Antibody substitutions against a CopC domain-containing protein

The most distinctive residue of this site is a tyrosine on one of the target's strands, reached by both antibody chains. The target is a CopC domain-containing protein from an Actinomycetes bacterium, and the binder is an Fv whose heavy chain (HC) and light chain (LC) are each numbered sequentially.

Target: MRKLTSSLFIVLFAASSILETNWAAAHGQFVSSNPKANSVVAKVPKLVWVEFDGNLITIADKQTNFLTVKNSKGKELSDGEAFVSGARVSVNIKDRGANGKIKVSWRIVSEDGHPVSSYLTFTVRK

Starting design: VH: QVQLVQSGAEVKKPGASVKVSCKAFGYTFTDYSTHWVRQAPGQGLEWVGWIIPDDGTTNYAQKFQGRVTMTRDTSISTAYMELSRLRSDDTAVYYCARGNELFDAMQIWGQGTMVTVSS VL: DIQMTQSPSSVSASVGDRVTIACRASESISSERNWYQQRPGKAPQLLIYAFDSLQSGVPSRFSGSGSGTDFTLTINSLQPEDFATYYCQQDLFPPYTFGGGTKLEIK

That tyrosine, target Y119, meets HC F103 and LC S31, E32 and L92. Nearby, LC S28 and S30 form backbone hydrogen bonds with target S117. Salt bridges join HC D31 to target K73, LC E27 to target R107, and LC E32 to target K103.

All structures and effects here come from computation, not from experiment. Each trial is made on, and compared with, the parent sequence, meaning the best design so far.

1. The first trial is HC L102E + LC E27Y + LC I29L + LC F93T. On the target, these residues meet K101 and K103, R107 and P115, S117 (faintly), and S105 through R107, respectively. The combination is predicted to be deleterious and is dropped. No reliable pose emerges, but trading two hydrophobic side chains for polar ones while removing a salt bridge is a plausible cause.

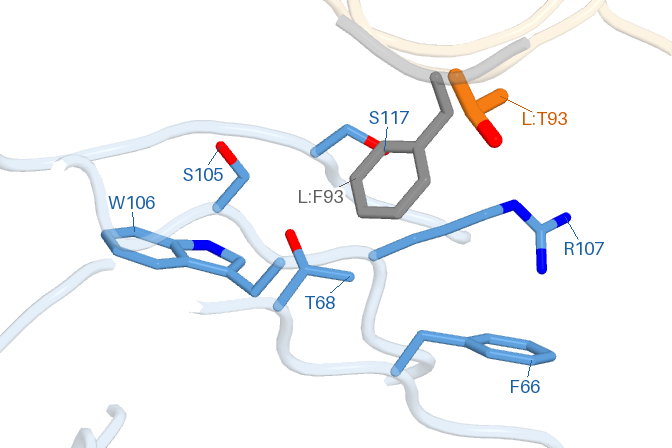
LC F93T near target F66, W106 and R107, with the old side chain gray, the new one orange and target residues blue. Each close-up shows one of several predicted models, with close polar atoms joined by dashes; the description keeps to bonds found in a majority of the models.

2. In LC E27Q + S28N + L92H, the glutamate being replaced pairs with target R107, the serine bonds to the target S117 backbone, and the leucine rests on target S117 through Y119. The predicted effect is negative, so the parent sequence stays. The variant's placement is uncertain; the lost charge or the more polar histidine could be responsible.

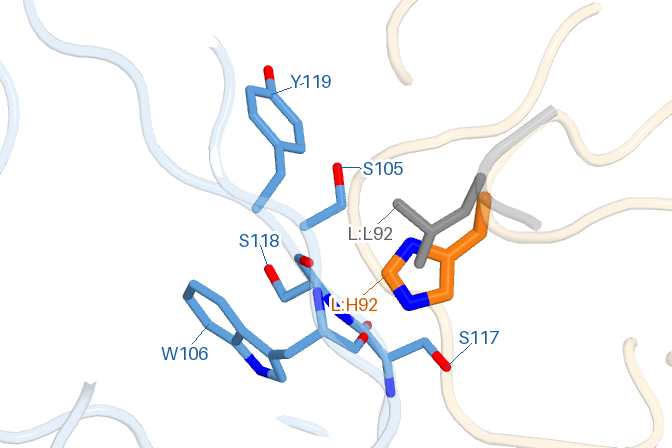
LC L92H beside target S117, S118 and Y119.

3. HC I52L alters a CDR-H2 residue lying against target G74. This variant is predicted to bind more weakly and is set aside. Leucine only moves the side chain's branch point, and without a trustworthy pose the contacts cannot explain the loss.

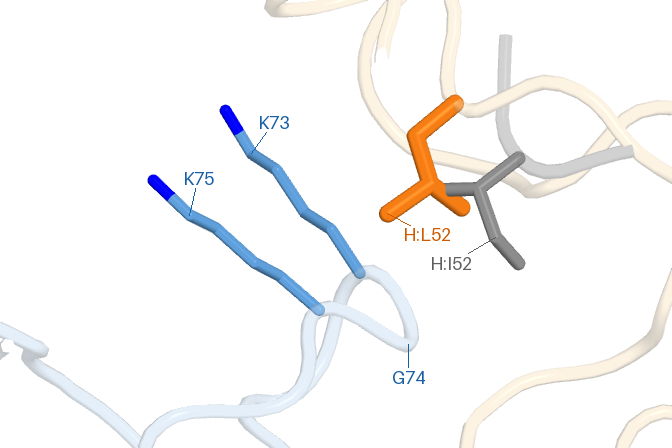
HC I52L with target K73, G74 and K75.

4. LC L92I makes the reverse exchange in CDR-L3, where leucine covers target S117 through Y119. It is predicted to be beneficial and enters the parent sequence. The pose shifts: isoleucine keeps target S117 and S118, LC S28 gains target V116, and LC F93 gains target F66. The beta-branched side chain probably lets the neighbouring loops settle more closely onto the strands.

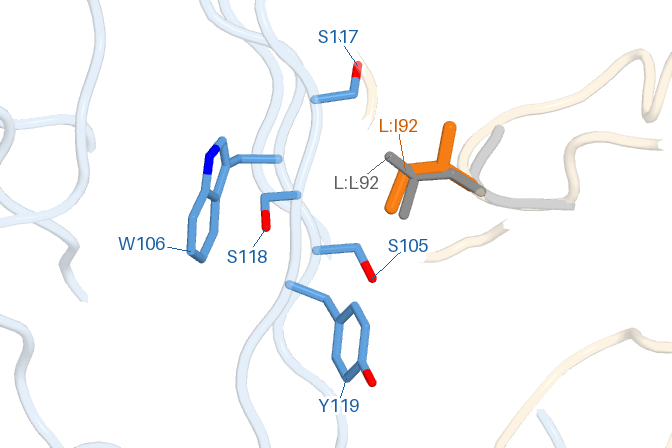
LC L92I among target S105, W106 and S117 through Y119.

5. Next comes HC L102F + LC I92S + LC F93Y + LC Y96F. The leucine contacts target K101, K103 and T121, the isoleucine target S117 and S118, and the phenylalanine target F66, T68 and S105 through R107; the tyrosine grazes target K70. The set is predicted to be very harmful and is discarded. Its contacts are unresolved, though lost packing at LC 92 or crowding from the larger side chains could contribute.

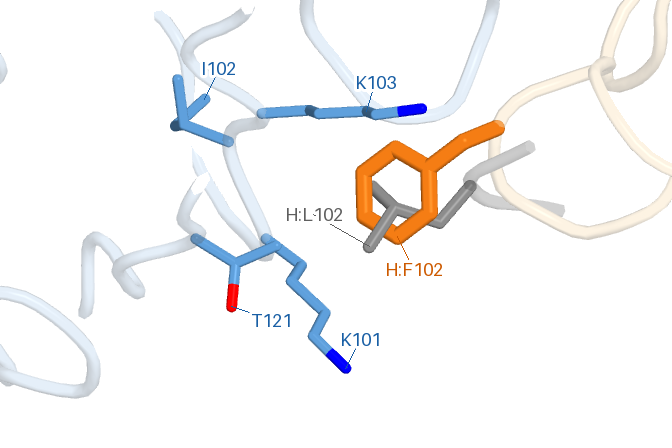
HC L102F near target K101, I102, K103 and T121.

6. HC Y32S + HC F103M + LC F93D replaces three aromatics. The first brushes target K73, the second lies on target K103 and Y119, and the third covers the target patch around F66 and R107. The predicted effect is strongly negative, leaving the parent sequence unchanged. No dependable pose results, perhaps because the two phenylalanine rings supply packing that methionine and aspartate cannot match.

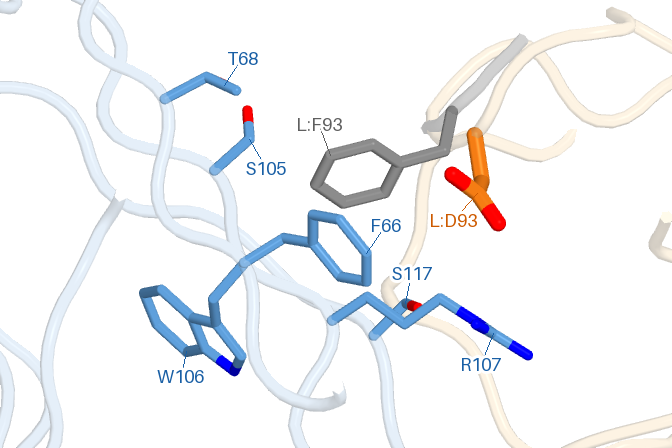
LC F93D facing target F66, T68, W106 and R107.

7. This trial combines HC F103H + HC D104Q + LC S31D + LC R33Q. HC F103 sits against target K103 and Y119, HC D104 skims target K70, LC S31 skims target Y119, and LC R33 has no lasting contact. The variant is predicted to bind much more weakly and is not kept. It cannot be placed reliably. A more polar ring and a new negative charge may both suit the surroundings of target Y119 poorly.

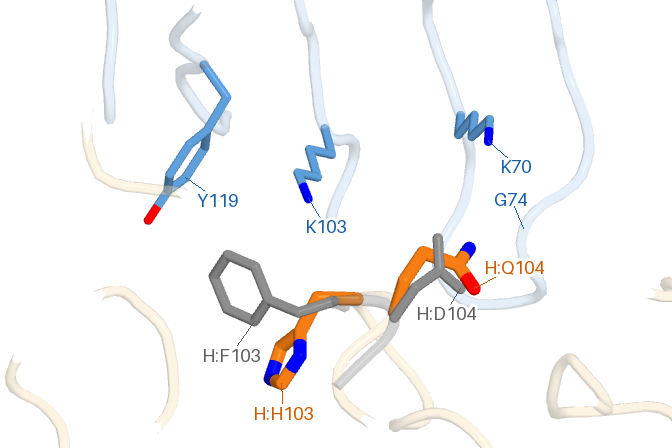
HC F103H + D104Q with target K70, K103 and Y119.

8. HC G99A + HC A105Y + LC F51A changes three residues that make no consistent contact with the target. Together they are predicted to be helpful, and all are carried forward. The new side chains also stay clear of the target, but HC E101 gains packing against target S72 and LC S31 a hydrogen bond to target Y119, while LC F93 loses target T68. An indirect effect on loop shape seems likely, with no single substitution identifiable as the cause.

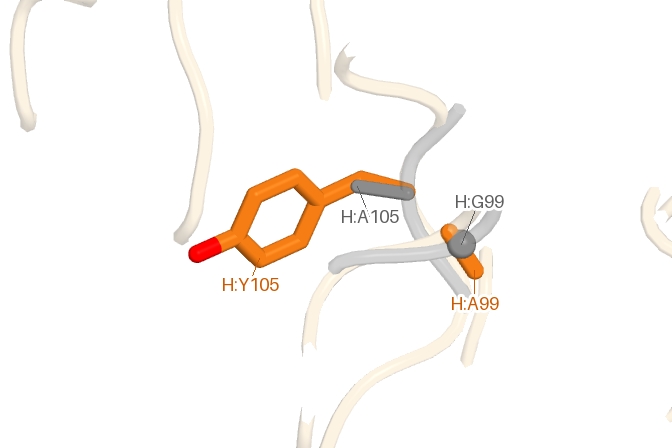
HC G99A + A105Y, with no target residue close enough to draw.

9. In HC T30S + HC D31Y + LC F93Y, both original HC residues lightly touch target K73, the aspartate also reaches target S72, and the phenylalanine lies against target F66 and R107. This set is predicted to be strongly deleterious and is dropped. The pose is unresolved. LC F93Y also appears in trial 5, suggesting its hydroxyl fits badly, although neither trial isolates it.

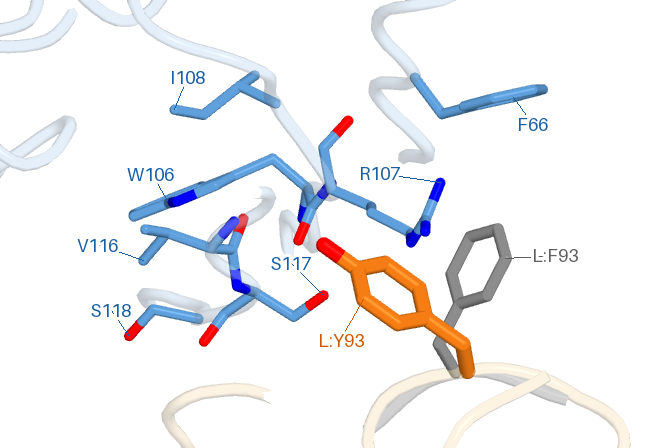
LC F93Y near target F66, W106, R107 and S117.

10. LC S30I + I92V + F93P + Y96W spans two loops. The serine hydrogen bonds to target S117 and S118, the isoleucine covers target S117 through Y119, the phenylalanine meets target F66 and R107, and the tyrosine grazes target K70. Weaker binding is predicted, so the parent sequence remains. LC I30 keeps the backbone bond and contacts target V116 and S118, but loses the hydrogen bond to the latter. LC V92 retains only target S117, LC P93 just brushes target T68, and LC W96 finds no stable partner. HC L102 also loses target K103, and LC S31 its bond to target Y119. This thinner interface probably accounts for the result.

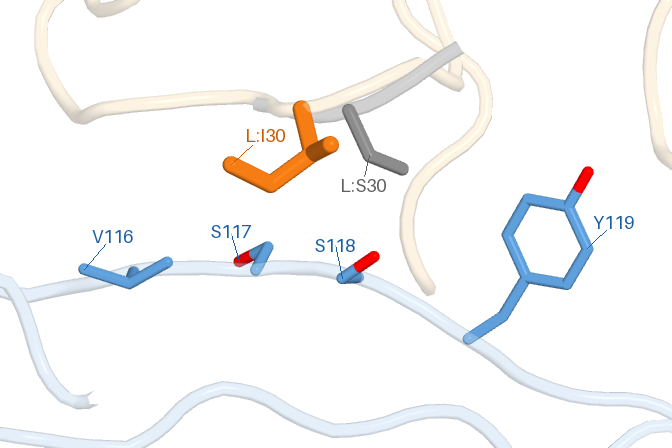
LC S30I along target V116 through Y119.

11. HC D31Y + HC I52Q + HC E101Q + LC F93E alters three HC residues along the target's S72 to G74 loop, plus the ring on target F66 and R107. The predicted effect is large and negative, and nothing is retained. No credible pose is available. Glutamate could in principle pair with target R107, but may be a poor replacement for aromatic packing.

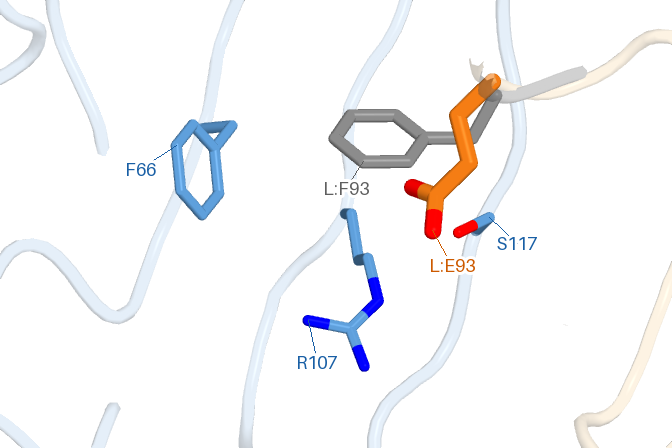
LC F93E beside target F66, R107 and S117.

12. The substitutions are HC D31Y + HC D54Y + HC L102F + LC I92G. HC D31 grazes target S72 and K73, HC D54 forms a salt bridge with target K73, HC L102 contacts target S72, K101 and K103, and LC I92 covers target S117 through Y119. Predicted to be highly harmful, the set is rejected. Its geometry is uncertain, but removing both acids near target K73 and the whole side chain at LC 92 is likely costly.

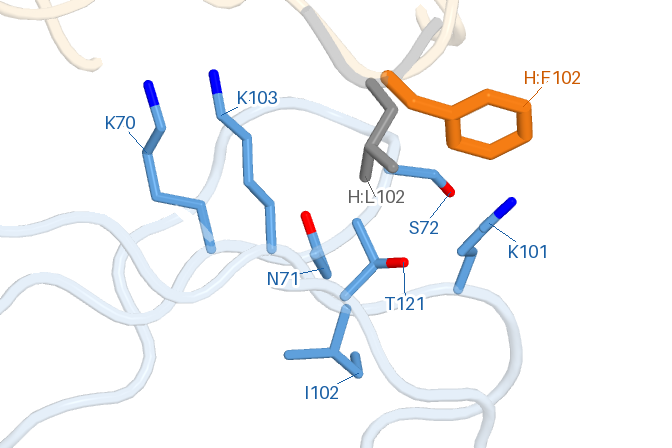
HC L102F among target S72, K101, K103 and T121.

13. HC D104N removes the charge from an aspartate that here forms a salt bridge with target K70. The substitution is predicted to be neutral, and the parent sequence is kept. Asparagine makes only a glancing contact with target K103, which suggests the bridge contributes little.

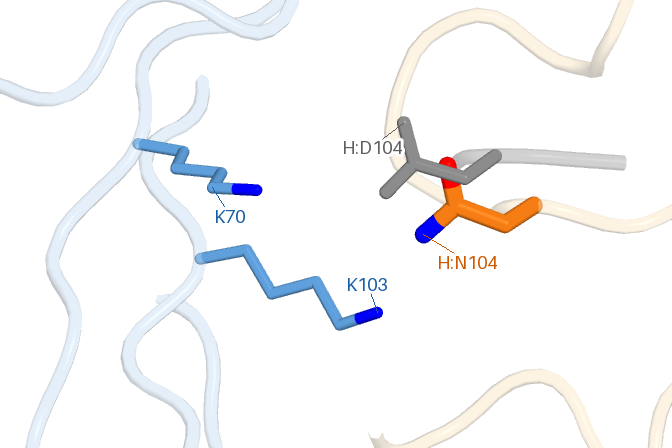
HC D104N with target K70 and K103.

14. HC N100A shortens a CDR-H3 residue with no persistent target contact. The variant is predicted to bind more tightly and becomes the parent sequence. Alanine does not engage the target either, but HC L102 gains a backbone hydrogen bond with target S72. The substitution may favor a loop conformation that aligns the two backbones.

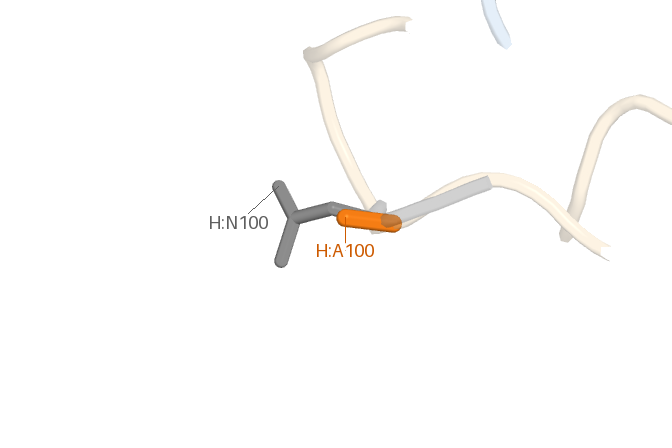
HC N100A, with no target residue near enough to show.

15. HC I52L + HC T57S + HC D104N + LC S53T includes two substitutions seen earlier. The isoleucine rests on target G74, the aspartate now only skims target K70, and the other two lack regular contacts. The predicted effect is positive, and all four are adopted. The pose shifts, and HC L52 reaches target K75 as well as G74, while the other new residues make no sustained contact. HC L102 loses target I102, and LC S31 its bond to target Y119. Since HC I52L alone is predicted to be harmful in trial 3, its effect probably depends on the surrounding sequence, or its companions outweigh it.

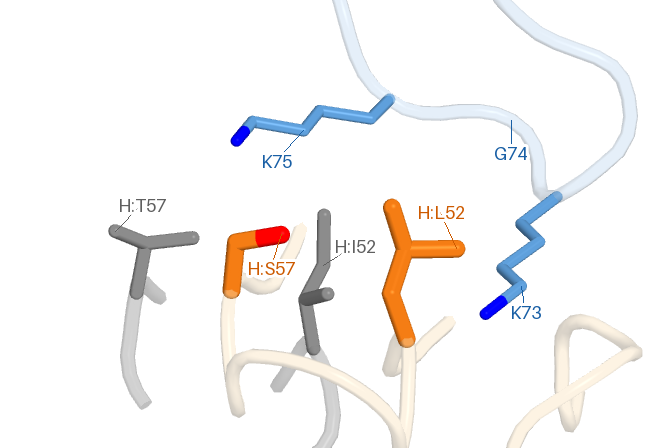
HC I52L + T57S near target K73, G74 and K75.

The best design is that of trial 15, with a confidently modelled interface and much tighter predicted binding than the start. It carries HC I52L + T57S + G99A + N100A + D104N + A105Y and LC F51A + S53T + L92I.

Final design: VH: QVQLVQSGAEVKKPGASVKVSCKAFGYTFTDYSTHWVRQAPGQGLEWVGWILPDDGSTNYAQKFQGRVTMTRDTSISTAYMELSRLRSDDTAVYYCARAAELFNYMQIWGQGTMVTVSS VL: DIQMTQSPSSVSASVGDRVTIACRASESISSERNWYQQRPGKAPQLLIYAADTLQSGVPSRFSGSGSGTDFTLTINSLQPEDFATYYCQQDIFPPYTFGGGTKLEIK

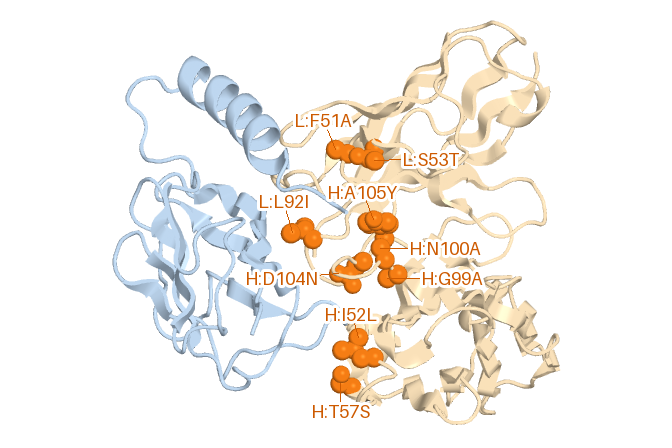
The final complex, with the target pale blue, the binder pale orange and side chains that differ from the start as orange spheres.

Against this target, the predictions favor hydrophobic packing bordered by acids. The packing comes from isoleucine at LC 92 on target S117 through Y119, phenylalanine at LC 93 on target F66 and S105 through R107, phenylalanine at HC 103 on target K103 and Y119, leucine at HC 102 on target S72 and K101, and an aliphatic residue at HC 52 over target G74. Around these, HC D31 and D54 pair with target K73, LC E27 with target R107, and LC E32 with target K103. Backbone hydrogen bonds link LC S28 and S30 to target S117, and HC L102 to target S72.

Predicted gains come with subtle changes of shape and with substitutions just outside the interface, especially in CDR-H3, where the charge at HC 104 appears dispensable. The predictions argue against replacing LC F93, HC L102 or HC F103, making LC 92 smaller or polar, or removing the acids facing target K73 and R107, though each of these warnings rests on combined substitutions.